# Reading a Nanobody Interface on a Fungal Cytochrome b5 Domain, One Mutation at a Time

The target is a cytochrome b5 heme-binding domain-containing protein from Fungi, and the binder is a nanobody, a single antibody domain of 116 residues. The chemical problem is a mixed surface. Much of the site is greasy, built from phenylalanine, leucine, tryptophan and methionine side chains on several helices. Threaded between them are loops with polar side chains and exposed backbone, a lysine at one edge and an aspartate at another. A binder has to fill the greasy parts snugly while giving the polar parts suitable partners. All structures and outcomes here were computed from interface scores, and none was measured by experiment.

Target sequence: MLWQTYTPAELSRFDGSSEQDKRILMGVQGRVFDVTASAGFYGPGGPYENFAGRDASRGLALQSFDADVLTPTDQPLDTLQDLTQAQKENLQGWLEMYANKYTECGEIRNPPLK

Starting nanobody sequence: EVKLVESGGGLVQPGGSLRLSCAASGSFFSPDLMGWYRQTPGKQRDLVADITETGFTLYGDSVKGRFTISRDNTKNTVYLQMNSLKPEDTAVYYCYGYDEDEPMYWGQGTQVTVSS

Here is the predicted structure of the unmutated complex.
Amino acid sequence: MLWQTYTPAELSRFDGSSEQDKRILMGVQGRVFDVTASAGFYGPGGPYENFAGRDASRGLALQSFDADVLTPTDQPLDTLQDLTQAQKENLQGWLEMYANKYTECGEIRNPPLK
Amino acid sequence: EVKLVESGGGLVQPGGSLRLSCAASGSFFSPDLMGWYRQTPGKQRDLVADITETGFTLYGDSVKGRFTISRDNTKNTVYLQMNSLKPEDTAVYYCYGYDEDEPMYWGQGTQVTVSS
Repeated sequence: MLWQTYTPAELSRFDGSSEQDKRILMGVQGRVFDVTASAGFYGPGGPYENFAGRDASRGLALQSFDADVLTPTDQPLDTLQDLTQAQKENLQGWLEMYANKYTECGEIRNPPLK
Repeated sequence: EVKLVESGGGLVQPGGSLRLSCAASGSFFSPDLMGWYRQTPGKQRDLVADITETGFTLYGDSVKGRFTISRDNTKNTVYLQMNSLKPEDTAVYYCYGYDEDEPMYWGQGTQVTVSS
């Protein structure tokens, strides 16, 4: 898939729920991964659906499935500057798994200033 | 085909502990993720915990700090140490595994009942 830059709002459309585009994308520490091959896991009704179309970094760092830890898609990206060293290591371990298993297809960044 | 077999459930008093085990058949197989979810009658499934092949974990917030997931990759077995159990932890606990493009694997479940 072509490399693209996504805002949080743009990324949120790729949660596997669209009839016209079944792709599922996920953000981890500024990088975007295509997890569509695992739609049973990340797609609607799946155990990790909360991460689909989202920047999952804080959830992975805090070791939490809870959607409430994820920054709303209409807000600036989580800076993650408050993570402890252990939480950074958690996040890096998950990032390595995503990078080894899934195709990286872009980056996530805040929308341009008006 | 991989099958998962859960064990270790039972009846325990509030504040007690249980240790669940889940073994995967086909012992050369090491799933990228193994974990647990639980089902209470009349409620949706509740993801409890999972762990990667390299040891990184996620927990549901209601169990974080009380439950610890671990795995032994040489035995394709995942464990759930459940401490400080509460009546709201009463459920059937199901093991699951996941690897690349293969379907998720689900076990038969083991009942945990927390009651005085």

Residues are numbered sequentially along each chain, so the nanobody numbers do not follow an antibody scheme.

In the starting model, the nanobody's CDR2 covers the most ground. Its Leu58 sits among the target's Tyr48, Phe51, Leu60, Gln63, Phe65 and Trp94, while Phe56 and Thr52 reach Trp94 and Asp50 hydrogen-bonds to Tyr48. From CDR1, Asp32 forms a salt bridge with the target's Lys101, and Leu33 lies against Phe41 and Tyr48. CDR3 adds Tyr96, Tyr98 and Met104 around Phe41. Each step below is compared with the baseline, meaning the best design so far.

1. The first mutation is Tyr59 to Ile, at the end of CDR2. It ranks about level with the baseline, so the starting design stays. Tyr59 meets the target through its backbone, which hydrogen-bonds to the backbone of Gln63 and Phe65. Ile59 keeps the Gln63 link but not the one to Phe65. The small effect may reflect how little the tyrosine side chain itself was doing.

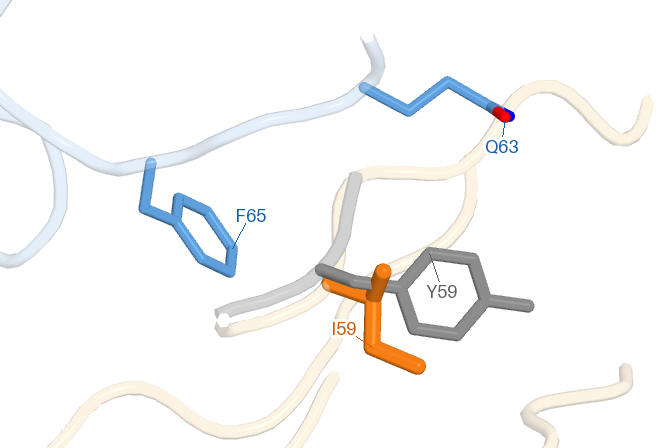
Tyr59 to Ile beside the target's Gln63 and Phe65, with the old side chain in gray, the new one in orange and the target's residues in blue. The close-ups each come from a single predicted structure, whose polar contacts are dashed; the text follows the consensus of the predictions, so the two can differ.

2. Two CDR2 mutations come together here: Thr52 to Ile and Tyr59 to Asp. Predicted affinity is essentially unchanged, and the baseline stands. Ile52 still touches the target's Trp94 and adds Met97, as a greasier side chain might. Asp59 keeps its backbone bond to Gln63 and loses the one to Phe65, while the binder's Lys64 gains a hydrogen bond to the backbone of Gln63. Any separate effects of the two mutations cannot be told apart.

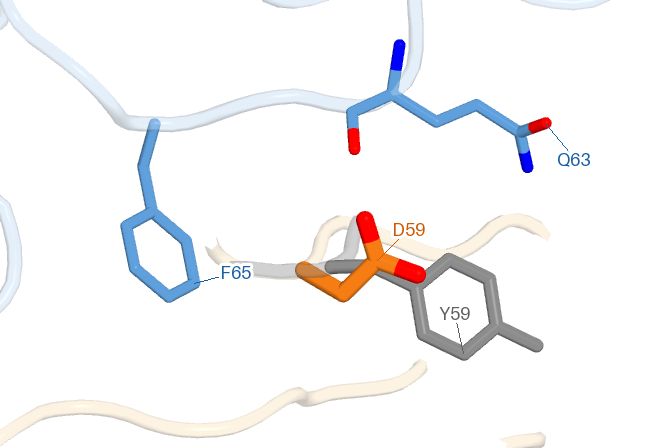
Tyr59 to Asp, shown with the target's Gln63 and Phe65.

3. Next, Asp50 to Met, at the start of CDR2. The variant is a poorer predicted binder and is not carried forward. Asp50 hydrogen-bonds to the target's Tyr48 and also lies against Tyr48 and Phe65. The model does not place Met50 reliably, so its new contacts cannot be read. A likely reason for the loss is that methionine has no carboxylate to offer the tyrosine.

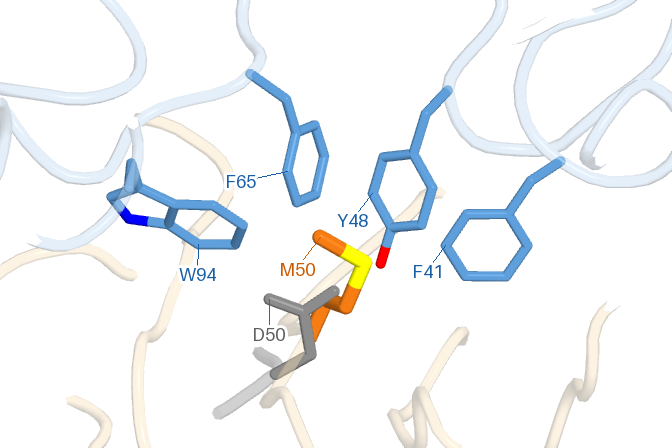
Asp50 to Met near the target's Phe41, Tyr48, Phe65 and Trp94.

4. In CDR3, Asp99 to Glu keeps the negative charge and lengthens the side chain. The change is predicted to leave binding about where it was, and the baseline is kept. Neither Asp99 nor Glu99 holds a lasting contact with the target, which fits the flat result. The one difference lies elsewhere, where the binder's Asp32 now also rests against Lys101.

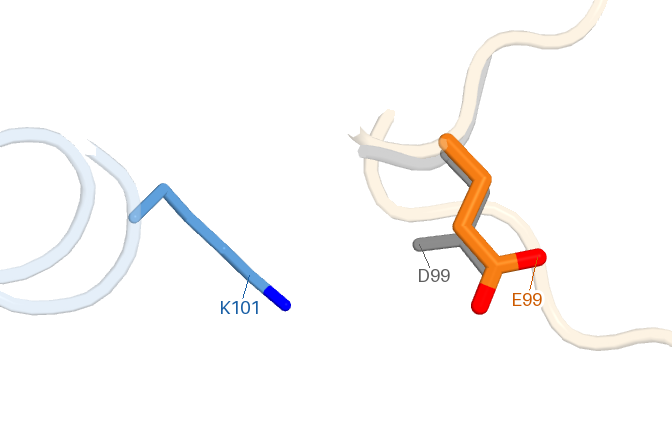
Asp99 to Glu, with the target's Lys101.

5. Leu58 to Phe tests the middle of CDR2. It ranks lower than the baseline, a plain predicted loss, and is dropped. Leu58 touches six target residues: Tyr48, Phe51, Leu60, Gln63, Phe65 and Trp94. Phe58 has no dependable position in the model. Phenylalanine is just as greasy but larger, so the space among those six residues may be too tight for its ring.

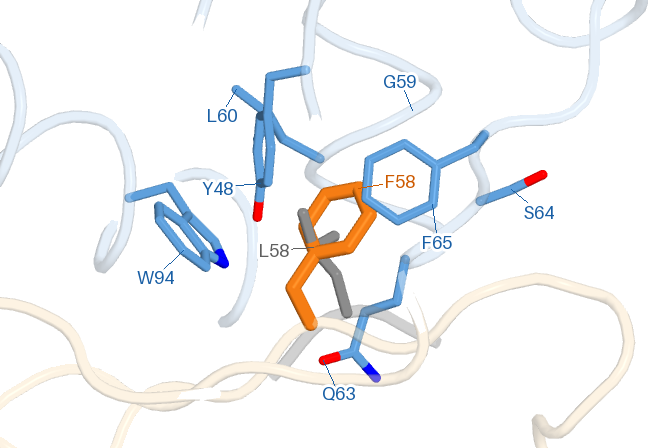
Leu58 to Phe among the target's Tyr48, Gly59, Leu60, Gln63, Ser64, Phe65 and Trp94.

6. Phe56 to Ile, also in CDR2, swaps an aromatic ring for a branched aliphatic chain. It is predicted to impair binding, and the baseline remains. Phe56 rests against the target's Asn90, Gly93 and Trp94, and the model gives no trustworthy placement for Ile56. Isoleucine is still nonpolar, so lost greasiness is an unlikely cause; its different shape may be a better explanation.

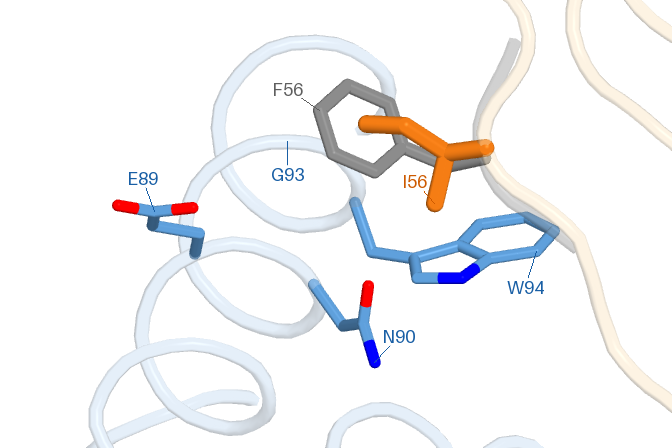
Phe56 to Ile beside the target's Glu89, Asn90, Gly93 and Trp94.

7. Leu58 to Trp puts the largest natural side chain at the centre of CDR2. Predicted affinity is far lower, and the mutation is rejected. The leucine's six neighbors are the same as before, and the model cannot settle Trp58 among them. As with phenylalanine, the simplest inference is excess size.

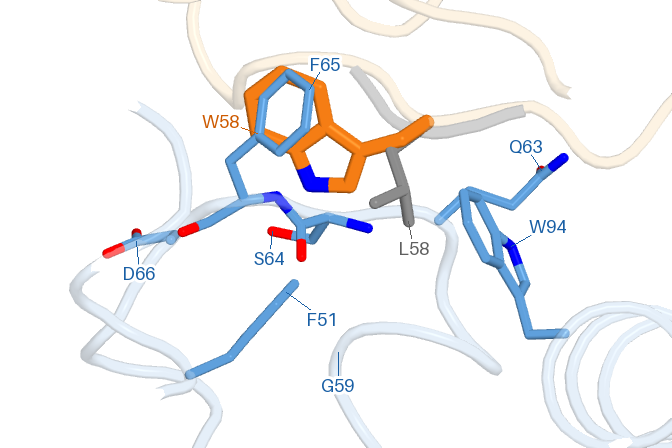
Leu58 to Trp, laid onto the earlier design's pose, with the target's Phe51, Gly59, Gln63, Ser64, Phe65, Asp66 and Trp94.

8. Thr57 to Ile replaces a small polar side chain in CDR2 with a nonpolar one. The variant ranks higher than the baseline and becomes the new one. Thr57 hydrogen-bonds to the target's Gln63. With isoleucine, the bond to Gln63 comes from the binder's backbone instead. The threonine hydroxyl therefore seems dispensable, though the contacts alone do not show where the predicted gain comes from.

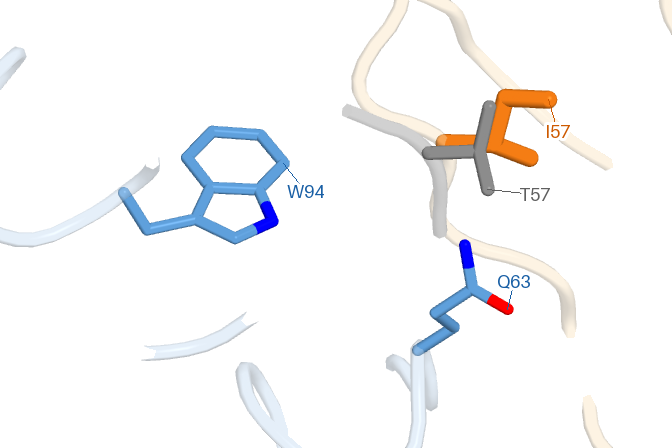
Thr57 to Ile, with the target's Gln63 and Trp94.

9. On the design that now carries Ile57, Asp50 to Pro returns to the start of CDR2. This is a large predicted loss, and the baseline holds. The aspartate's hydrogen bond to the target's Tyr48 and its contact with Phe65 are both at stake, and Pro50 has no reliable position. Like methionine, proline lacks a side chain that could take over the hydrogen bond.

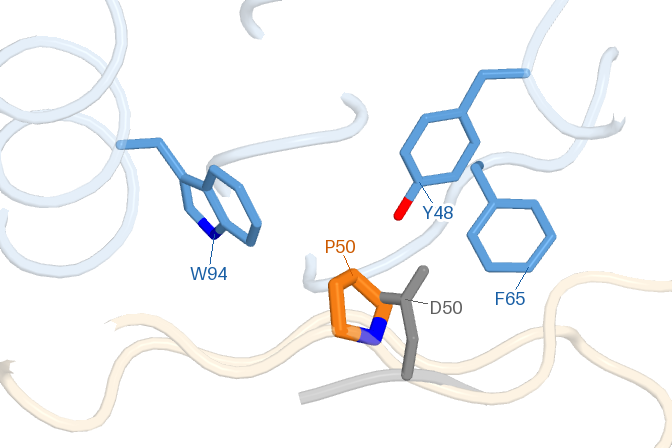
Asp50 to Pro near the target's Tyr48, Phe65 and Trp94.

10. This step pairs Leu58 to Lys in CDR2 with Glu100 to Ile in CDR3. The double mutant is predicted to bind far more weakly and is set aside. Leu58 has its six mostly greasy neighbors, while Glu100 rests against the target's Lys101. Neither replacement is placed with confidence. A lysine charge suits a greasy setting poorly, and isoleucine gives up an acid close to a target lysine, but the pair does not show how much each contributes.

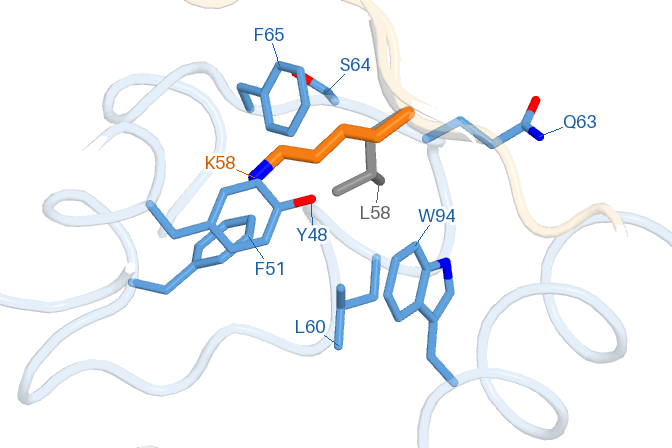
Leu58 to Lys, laid onto the earlier design's pose, with the target's Tyr48, Phe51, Leu60, Gln63, Ser64, Phe65 and Trp94.

11. Thr52 to Ile comes back, now together with Tyr59 to Asn. The pair ranks on a par with the baseline, which does not change. Ile52 again reaches both Trp94 and Met97 of the target, and Asn59 keeps both backbone bonds, to Gln63 and Phe65. Ile57 also comes to rest against Gln63, and Met104 against Gly40. These extra contacts bring no clear predicted gain, and the model does not show why.

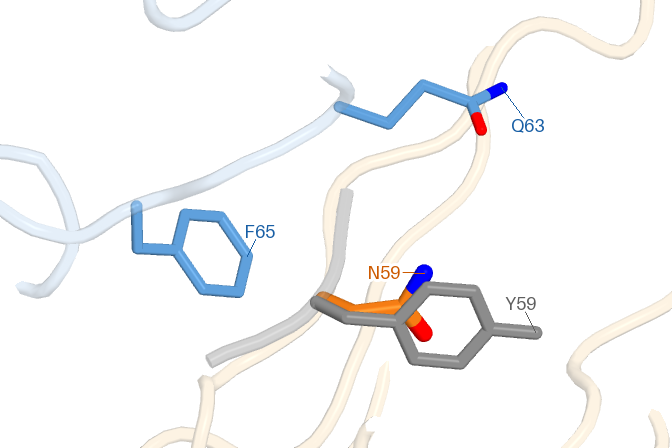
Tyr59 to Asn, with the target's Gln63 and Phe65.

12. Two CDR2 mutations to tyrosine follow, Phe56 to Tyr and Leu58 to Tyr. Together they make a much poorer predicted binder, so the baseline is retained. Phe56 lies against the target's Asn90, Gly93 and Trp94, Leu58 sits in its six-residue cluster, and neither tyrosine is placed dependably. Tyrosine at 58 is both larger and more polar than leucine, which may hurt there, but the share owed to position 56 is unknown.

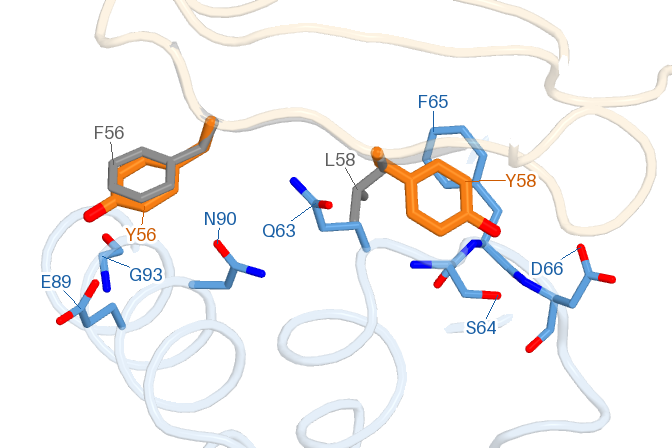
Phe56 to Tyr and Leu58 to Tyr, laid onto the earlier design's pose, with the target's Gln63, Ser64, Phe65, Asp66, Glu89, Asn90 and Gly93.

13. Leu58 to Phe is tried again, this time with Ile57 next door. It is predicted to impair binding severely, a larger drop than the same mutation showed on the starting design. The leucine's contacts are the same six target residues, and Phe58 again finds no trustworthy position. The size argument still fits, although the contacts do not explain why the penalty grows.

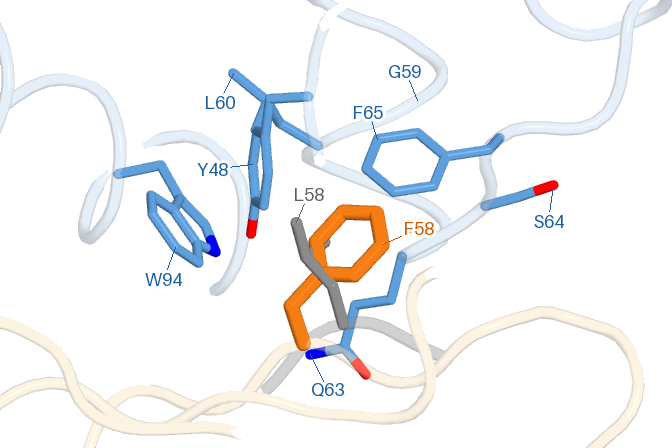
Leu58 to Phe in the Ile57 design, with the target's Tyr48, Gly59, Leu60, Gln63, Ser64, Phe65 and Trp94.

14. In CDR1, Leu33 to Ser trades a greasy side chain for a small polar one. No real change in binding is predicted, and the baseline stays. Leu33 touches the target's Phe41 and Tyr48, whereas Ser33 keeps only Phe41. Meanwhile the binder's Tyr96 picks up a contact with Pro47, which may make up for part of what is lost.

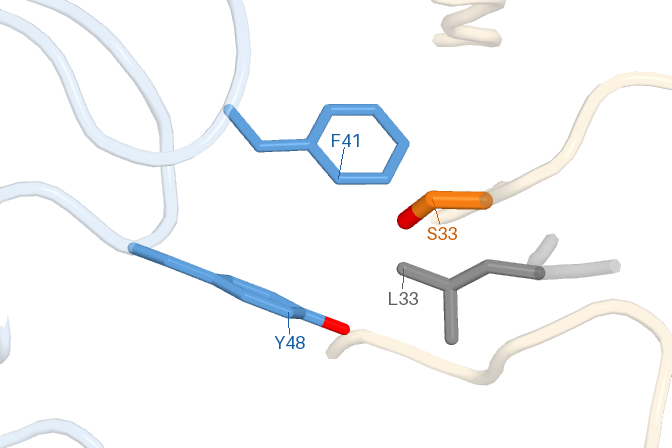
Leu33 to Ser beside the target's Phe41 and Tyr48.

15. Tyr59 to Phe removes just one hydroxyl group at the end of CDR2. The two designs are predicted to be about equal, so nothing is carried forward. Both backbone hydrogen bonds, to the target's Gln63 and Phe65, survive intact. The tyrosine hydroxyl does not appear to matter here.

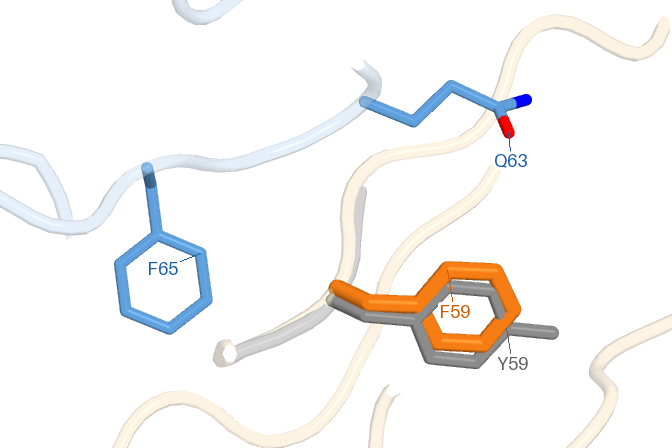
Tyr59 to Phe, with the target's Gln63 and Phe65.

16. Phe56 to Leu offers CDR2 another aliphatic side chain in place of the ring. It is a better predicted binder and becomes the baseline. Phe56 lies against Asn90, Gly93 and Trp94 of the target; Leu56 keeps Gly93 and Trp94 and exchanges Asn90 for Met97. Trading a polar neighbor for a greasy one suits leucine and may help, even though the binder's Glu100 loses its contact with Lys101.

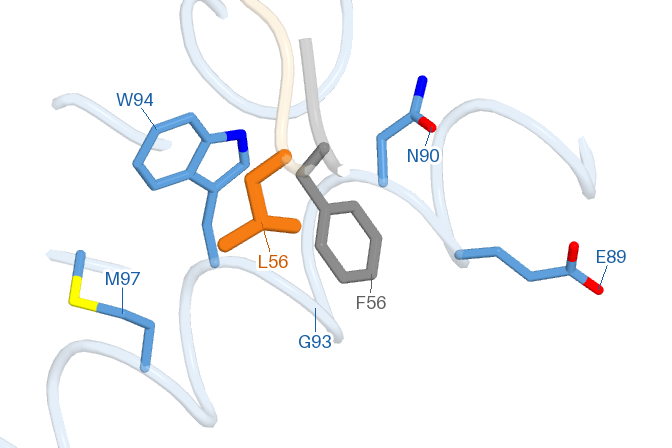
Phe56 to Leu among the target's Glu89, Asn90, Gly93, Trp94 and Met97.

17. Ile57 to Ala in CDR2 is combined with Tyr98 to Gln in CDR3. The pair brings a further predicted gain, and both mutations are carried forward. Position 57 makes only slight contact with the target's Gln63 and Trp94, before and after. In the current baseline, Tyr98 hydrogen-bonds to the backbone of Gly40 and touches Gly40, Phe41 and Pro47. Gln98 keeps that bond and the Phe41 contact, as its polar amide allows. Elsewhere, the binder's Asp32 gains Phe41, Tyr59 gains Gln63 and Glu100 gains Ser38. The gain belongs to the pair, since neither mutation was tested alone.

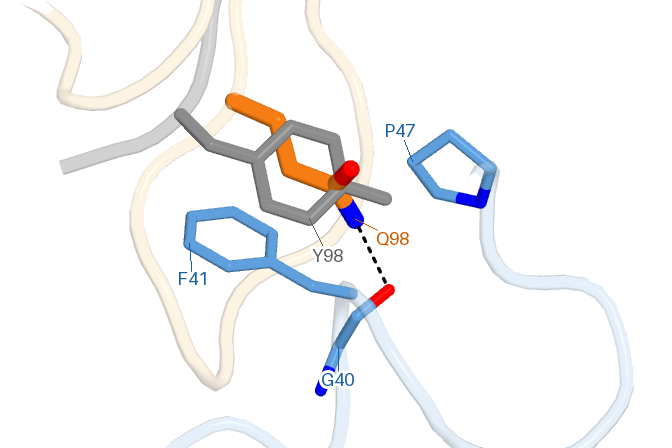
Tyr98 to Gln, with the target's Gly40, Phe41 and Pro47.

18. Met104 to Phe, near the end of CDR3, exchanges a flexible greasy side chain for a rigid ring. It ranks far lower than the baseline and is not kept. Met104 rests against the target's Pro47, and Phe104 holds no lasting contact with the target. The ring may simply fit less well than the more pliable methionine.

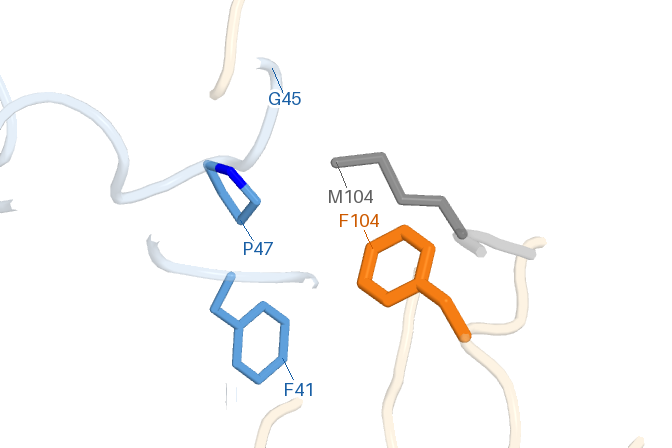
Met104 to Phe beside the target's Phe41, Gly45 and Pro47.

The best design overall is the one from step 17. It differs from the start by Phe56 to Leu, Thr57 to Ala and Tyr98 to Gln, and it ranks far better than the start.

Final nanobody sequence: EVKLVESGGGLVQPGGSLRLSCAASGSFFSPDLMGWYRQTPGKQRDLVADITETGLALYGDSVKGRFTISRDNTKNTVYLQMNSLKPEDTAVYYCYGQDEDEPMYWGQGTQVTVSS

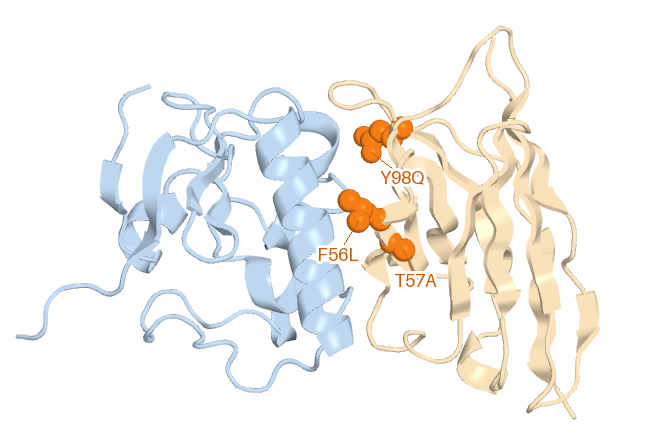
The whole final complex, with the target in pale blue, the binder in pale orange and the side chains that differ from the start as orange spheres.

What does this target want from a binder? The predictions favor a CDR2 that fills the greasy surface with side chains of the right size. Leucine at 58 is the clearest case. Phenylalanine and tryptophan each lower the ranking on their own, and lysine and tyrosine appear only in pairs that fall far behind. All four are larger or longer than leucine, and nothing smaller was tried. At 56, leucine is favored over phenylalanine. Isoleucine ranked below phenylalanine, though on an earlier baseline, so side-chain shape seems to matter as well as greasiness.

Polar partners matter in specific places. Aspartate at 50, bonded to the target's Tyr48, is worth keeping, since methionine and proline both do worse. At 98, glutamine can hold the backbone of Gly40, but its benefit was seen only alongside alanine at 57. Position 57 itself accepts a nonpolar side chain and does not need threonine's hydroxyl. In the final model, Glu100 forms a salt bridge with the target's Lys101, which makes an acid there sensible, though its value was never isolated.

Methionine at 104 is favored over phenylalanine. Other positions are more forgiving: 59 tolerates several side chains while its backbone does the bonding, 33 accepts serine, and 99 accepts glutamate. Isoleucine at 52 was tested only in pairs, which came out level. What the predictions advise against is bulk or charge at 58, the loss of aspartate at 50, and a stiff ring at 104.